The target was a nucleotidyltransferase from Cellulomonas, or possibly one domain of it. The binding site spanned a helical surface, neighbouring strands and the loops around them. The binder was a 68-residue helical miniprotein.

Target sequence: MQADDPRARPEHASRLRPSEALRLHRPEIADAIARHHGSDAHVVGSVARGDDDLDSDLDLMVTFAPGTDLFDLMDLIDELERITGVRVDILSSRGRGAVLEAARRDAVPL

Starting binder: QKPISLVERIDFLIDQLEEELKNGKKSEASAIRKIRSAKRKAARWKDYGDEELLEILIDFLEKLLEAQ

The target's side of the site included Leu70, Phe71 and Met74 in a helix, Asp89 through Ser92 along a strand, and Val99 and Leu100 in another helix. The binder faced it with its second and third helices and the loop between them. All structures were modelled, and every statement about binding came from a computed rating of the interface rather than a measurement.

Each variant carried mutations in the binder and was compared with the running best, initially the starting design. Mutations were carried forward only when their variant became the running best.

## Variant 1: positions 34 and 50

With arginine in place of both Lys34 and Asp50, the design ranked far worse. The lysine had formed salt bridges with the target's Asp75 and Asp78, and the aspartate had hydrogen-bonded to the backbone of its Ser92. No reliable pose emerged, and this variant could not separate the two effects.

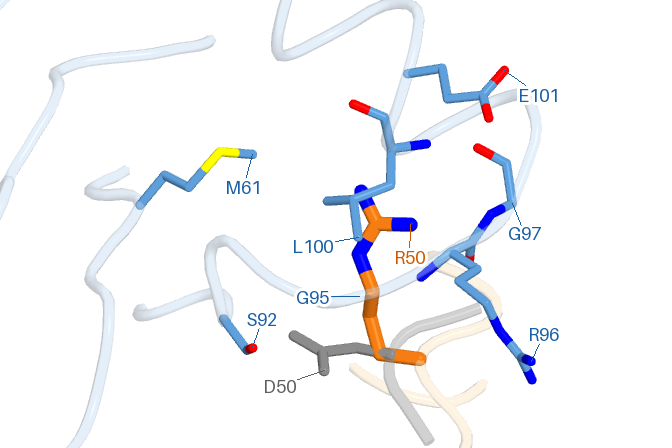
Arginine in place of Asp50, overlaid on the earlier pose near Ser92 and Arg96, with the old side chain gray, the new one orange and target residues blue. Here and below, any dashes link polar atoms that lie close in one sampled model; the text counts only contacts that most of the models share.

## Variant 2: position 48

Valine in place of Tyr48 was computed to be unfavorable. The tyrosine had rested against the target's Leu91, Val99 and Leu100, which valine only grazed, and the binder's Leu53 and Leu57 also lost contacts. Although hydrophobic, valine was probably too short to cover this patch.

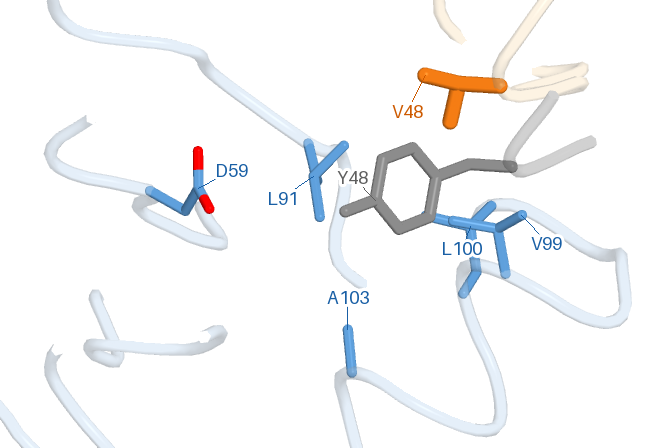
Valine in place of Tyr48, with the target's Leu91, Val99 and Leu100.

## Variant 3: position 52

Aspartate in place of Glu52 ranked worse. The glutamate had hydrogen-bonded to the target's Ser92 and paired with its Arg94. The variant's placement was uncertain, but a carboxylate on a shorter side chain may have struggled to reach both partners.

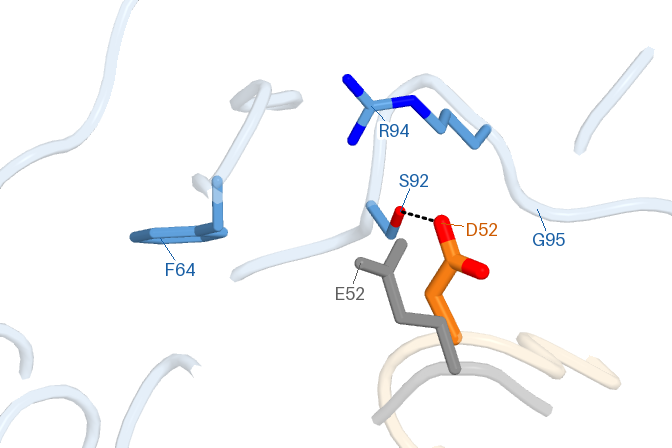
Aspartate in place of Glu52, with the target's Ser92 and Arg94.

## Variant 4: position 49

Putting leucine in place of Gly49 was expected to reduce affinity. This loop glycine had only brushed the target's Arg96, so lost contacts explained little, and the variant had no dependable pose. Perhaps the turn needed a backbone shape that glycine adopts more easily.

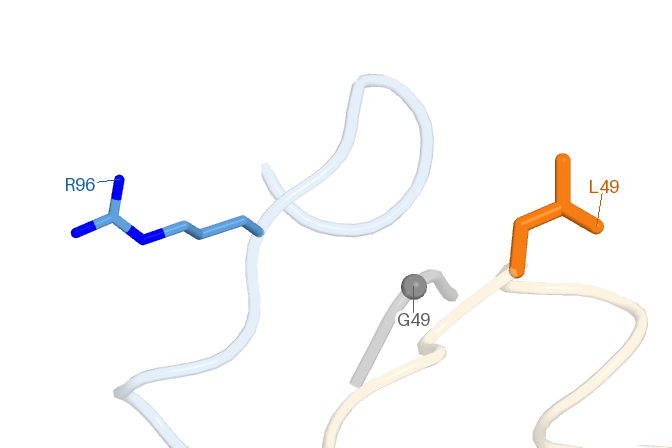
Leucine in place of Gly49, with the target's Arg96.

## Variant 5: position 50

Serine in place of Asp50 was predicted to be severely damaging. The complex could no longer be modelled with confidence. A small hydroxyl group apparently could not substitute for the carboxylate that had hydrogen-bonded to the backbone of the target's Ser92.

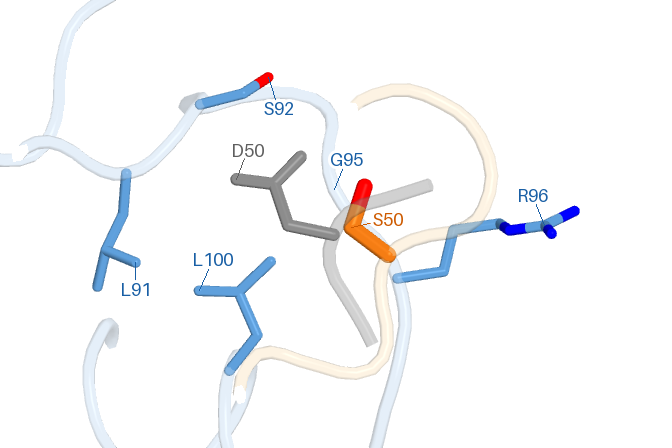
Serine in place of Asp50, overlaid on the earlier pose near the target's Ser92 and Gly95.

## Variant 6: position 50

Arginine in place of Asp50, this time alone, ranked far worse. Again the pose was unresolved. This mutation was therefore enough to produce a loss like the first variant's. Together with the serine result, it suggested a need for a compact, negatively charged hydrogen-bond acceptor beside the target's Ser92.

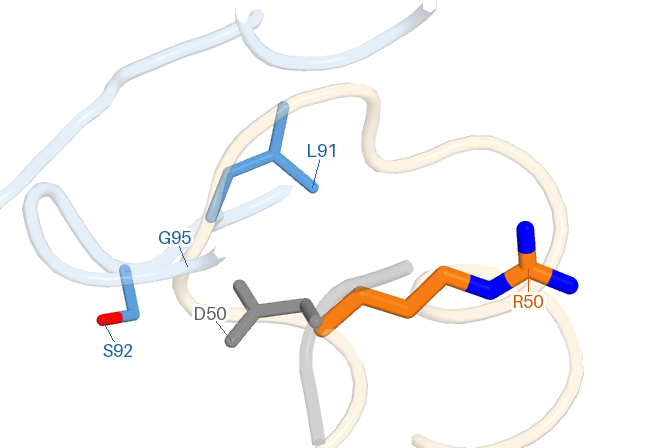
Arginine in place of Asp50, overlaid on the earlier pose near the target's Leu91, Ser92 and Gly95.

## Variant 7: positions 56 and 60

Methionine in place of Ile56, together with arginine in place of Phe60, was expected to enhance affinity greatly. Isoleucine had touched the target's Asp69 and Leu70, whereas methionine lay against Thr68 and Leu70. Phenylalanine had contacted the target's Leu70 and Phe71; arginine kept Phe71 and added a salt bridge to Asp69. The binder's Leu64 also reached Phe71.

Arginine plausibly suited a spot where an acid adjoined an aromatic ring, but neither mutation was tested alone. Both were carried forward in the new running best.

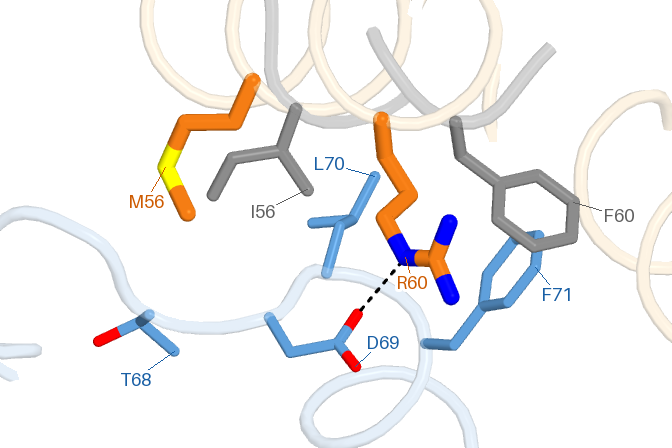
Methionine in place of Ile56 and arginine in place of Phe60, with the target's Thr68, Asp69, Leu70 and Phe71.

## Variant 8: position 41

The design ranked far worse with leucine in place of Lys41. In the running best, this lysine had lain along the target's Met74 and Ile77 and paired with Asp78. Leucine kept only Ile77, and the binder's Ala38, Asp50 and Met56 lost contacts too. The position seemed to need both a long carbon chain and a charged tip.

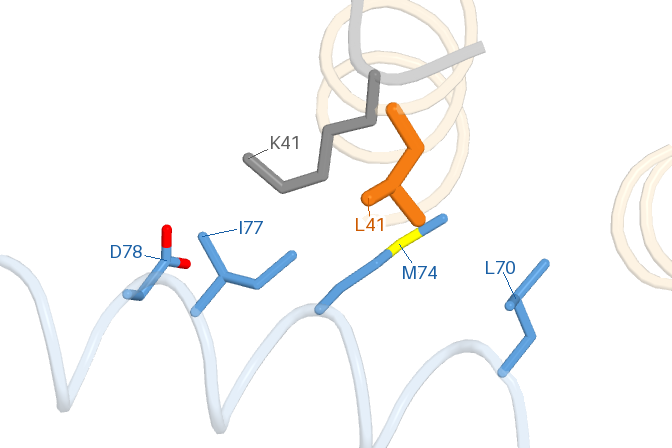
Leucine in place of Lys41, with the target's Met74, Ile77 and Asp78.

## Variant 9: position 34

Methionine in place of Lys34 was computed to be strongly unfavorable. It preserved the contact with the target's Phe71 and added Met74, but gave up the salt bridge to Asp75. Extra nonpolar packing apparently did not make up for that charge pair.

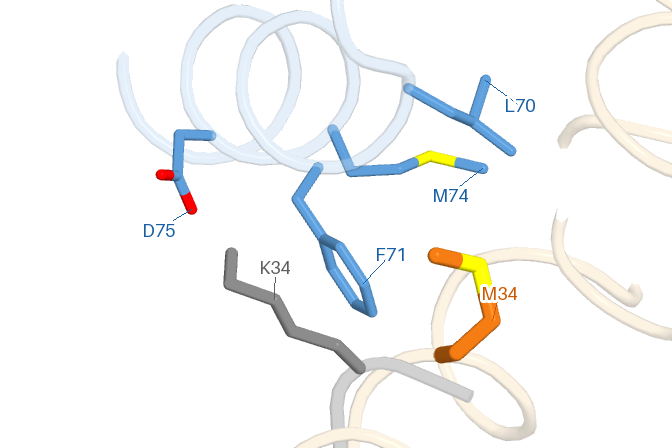
Methionine in place of Lys34, with the target's Phe71, Met74 and Asp75.

## Variant 10: position 48

With arginine in place of Tyr48, the variant ranked far worse. Tyrosine had been resting on the target's Leu91, and no trustworthy pose remained without it. Arginine had length, but its charged end was probably a poor match for this nonpolar surface.

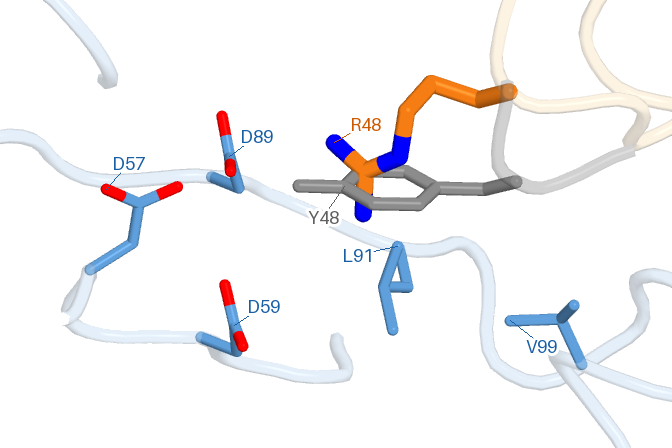
Arginine in place of Tyr48, overlaid on the earlier pose near the target's Asp89, Leu91 and Val99.

## Variant 11: position 31

Aspartate in place of Ala31 was predicted to be highly advantageous. Alanine had made no consistent contact, while aspartate lay against the target's Phe71. The binder's Lys34 gained the target's Met74 and Ala38 gained its Leu70, although Leu64 left Phe71.

No new salt bridge to the target appeared, so the contacts only partly explained the gain; the second helix may have settled more snugly. This variant became the running best, keeping Asp31 alongside Met56 and Arg60.

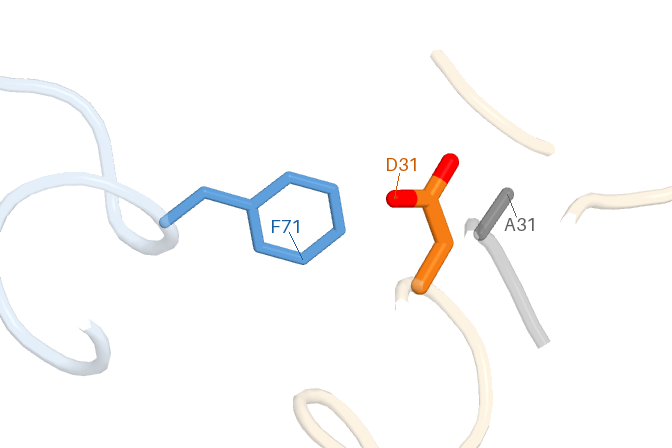
Aspartate in place of Ala31, with the target's Phe71.

## Variant 12: positions 35 and 38

Phenylalanine in place of Ile35, combined with glutamate in place of Ala38, ranked far worse. The isoleucine had touched the target's Phe71, and the alanine its Leu70 and Met74. With no credible pose and two mutations, the cause stayed open, though added bulk and a buried charge were both plausible.

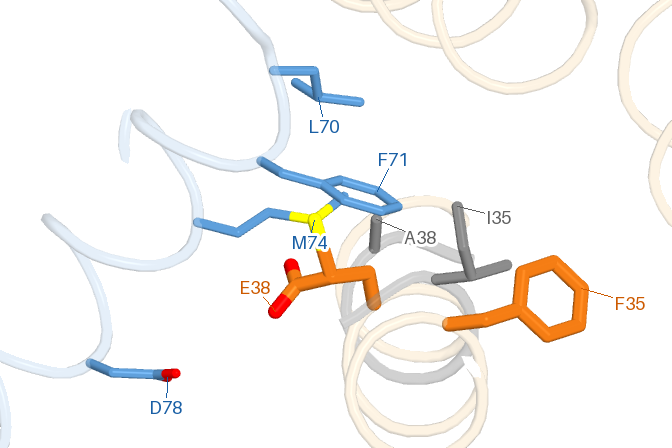
Phenylalanine in place of Ile35 and glutamate in place of Ala38, with the target's Leu70, Phe71 and Met74.

## Variant 13: positions 47 and 57

Serine in place of Asp47 and valine in place of Leu57 were predicted to be tolerated, leaving the ranking about the same. Serine skimmed the target's Val99 as aspartate had, and valine kept leucine's contact with its Leu70, though the binder's Lys34 lost Met74. The running best was retained.

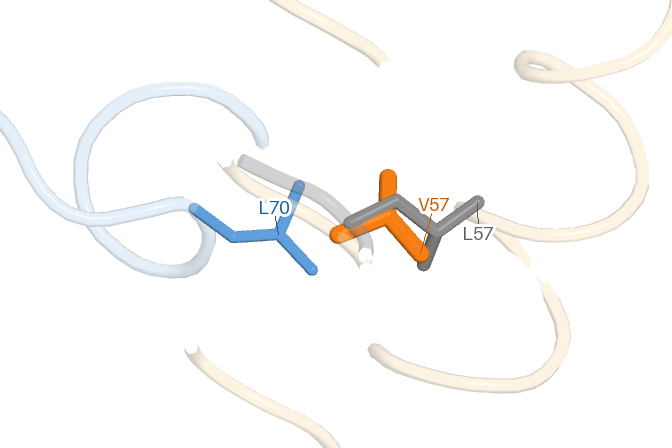
Valine in place of Leu57, with the target's Leu70.

## Variant 14: position 45

Valine in place of Trp45 was expected to reduce affinity sharply. Tryptophan had packed against the target's Leu70 and Leu73 while hydrogen-bonding to the backbone of Ile90. Valine offered neither a broad ring nor a side-chain donor, which probably explained why no clear pose was found.

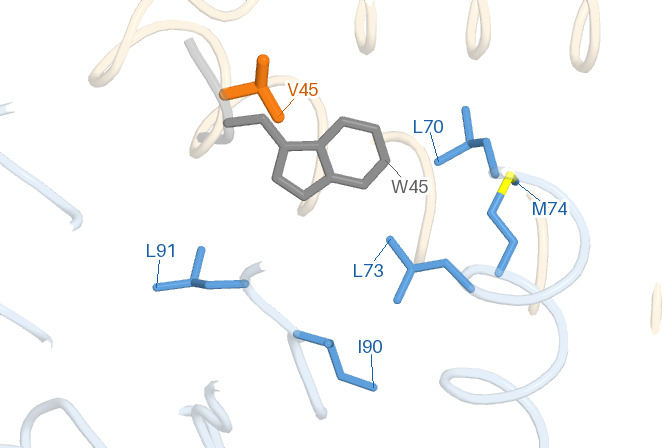
Valine in place of Trp45, with the target's Leu70, Leu73 and Ile90.

## Variant 15: positions 31 and 44

Pairing leucine in place of Asp31 with lysine in place of Arg44 was computed to be very unfavorable. Leucine lost the contact with the target's Phe71, and the binder's Lys34, Ile35 and Ala38 each lost packing. Arginine had bridged the target's Asp57, Asp59 and Asp89, whereas lysine paired only with Asp57 and merely touched Asp89. Arginine's broad, forked tip likely suited this acidic cluster better, but either mutation could have caused the drop.

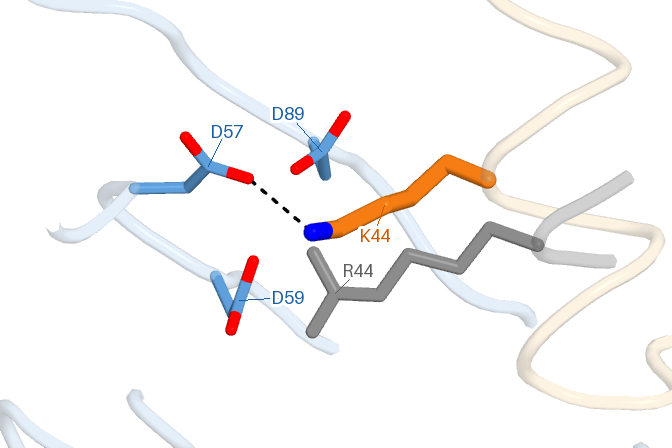
Lysine in place of Arg44, with the target's Asp57, Asp59 and Asp89.

## Variant 16: position 38

Methionine in place of Ala38 ranked far worse. It kept alanine's contacts with the target's Leu70 and Met74 and added Phe71. However, the binder's Asp31 and Ile35 lost Phe71, and Lys41 lost its hydrogen bond to the backbone of the target's Val88, while gaining a salt bridge to Asp78. The larger side chain seemed to gain contact by displacing its neighbours.

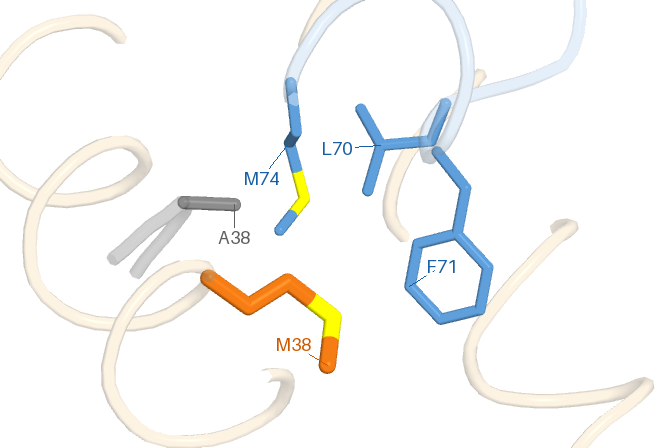
Methionine in place of Ala38, with the target's Leu70, Phe71 and Met74.

## Variant 17: positions 34 and 48

Glutamine in place of Lys34, with serine in place of Tyr48, was predicted to be very damaging. The pose became uncertain. The mutations removed the charge facing the target's Asp75 and the ring covering its Leu91, Val99 and Leu100. Both features had seemed important earlier, but their shares here were unknown.

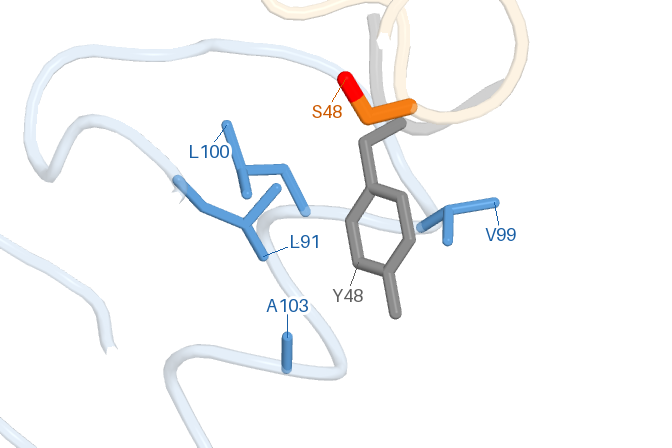
Serine in place of Tyr48, overlaid on the earlier pose near the target's Leu91, Val99 and Leu100.

## Variant 18: positions 31 and 64

Glutamine in place of Asp31 and phenylalanine in place of Leu64 left the ranking essentially unchanged. Glutamine maintained the contact with the target's Phe71, suggesting that position 31 did not strictly need a negative charge. Leu64 had only grazed that ring, and phenylalanine made no lasting contact. Neither mutation was kept.

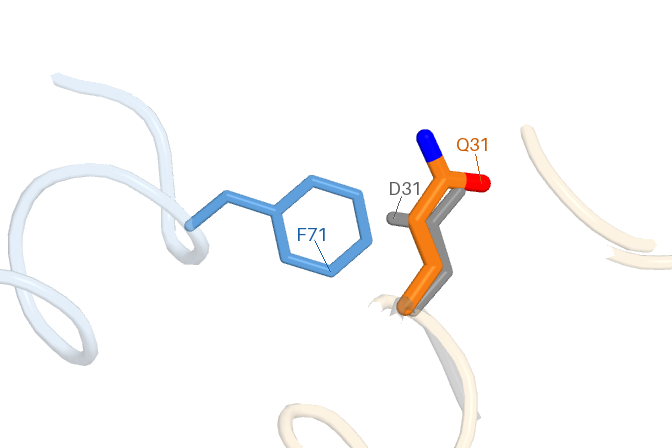
Glutamine in place of Asp31, with the target's Phe71.

## Variant 19: positions 38 and 60

With isoleucine in place of Ala38 and lysine in place of Arg60, the design ranked far worse. Lysine reproduced arginine's contacts with the target's Asp69, Leu70 and Phe71. Isoleucine kept the target's Met74 but traded Leu70 for Phe71. The binder's Asp31, Lys34 and Ile35 lost packing, and its Arg40 came close to the target's similarly charged Arg87. Crowding at position 38 would fit the methionine result, though the lysine could not be ruled out.

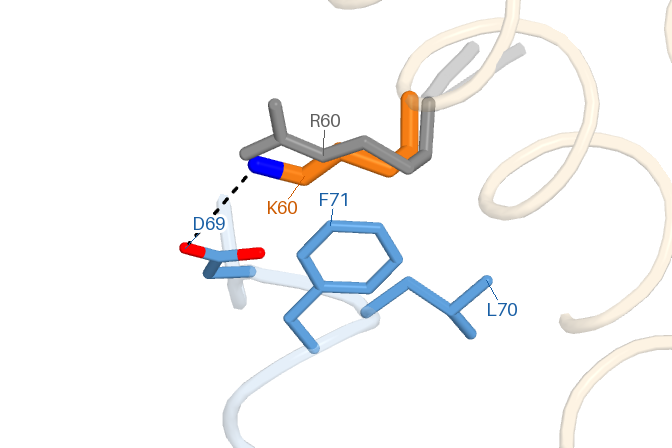
Lysine in place of Arg60, with the target's Asp69, Leu70 and Phe71.

## What this target wants from a binder

The best design overall was variant 11, which differed from the start by Asp31, Met56 and Arg60. It ranked far better than the starting design, and its interface was predicted with confidence.

Final binder: QKPISLVERIDFLIDQLEEELKNGKKSEASDIRKIRSAKRKAARWKDYGDEELLEMLIDRLEKLLEAQ

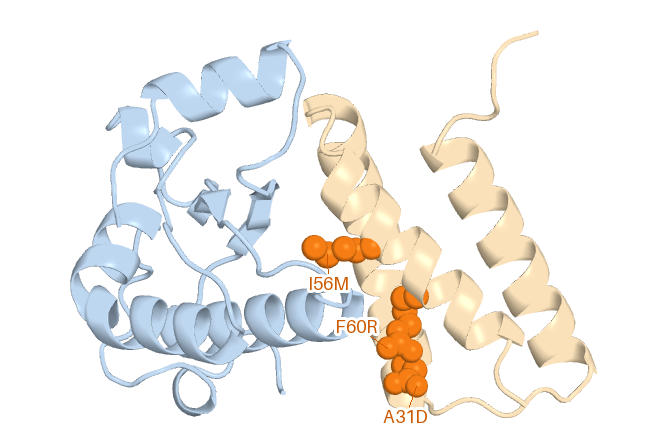
The final complex, with the target pale blue, the binder pale orange and the side chains that differ from the start as orange spheres.

On the nonpolar surfaces, the predictions favored matching size to the available space. The binder's Trp45 covered the target's Leu70 and Leu73 and bonded to the Ile90 backbone, while Tyr48 covered Leu91, Val99 and Leu100. Position 38, facing the target's Leu70 and Met74, did best as a small alanine.

Around that core, they favored complementary charges: the binder's Lys34 against Asp75, Lys41 against Asp89 or Asp78, and Arg44 against Asp57, Asp59 and Asp89. The binder's Asp50 and Glu52 supplied acidic groups for the target's Ser92, with the glutamate also reaching Arg94. At the edges, the binder's Met56 and Arg60 were favored as a pair beside the target's Thr68 through Phe71, as was a polar residue at position 31 against Phe71. Positions 47, 57 and 64 appeared to allow some freedom.

The predictions argued against replacing either large aromatic residue with a small or charged one where that was tried, enlarging Ala38 or Gly49, removing the charge of Lys34 or Lys41, shortening Glu52, or giving up Asp50.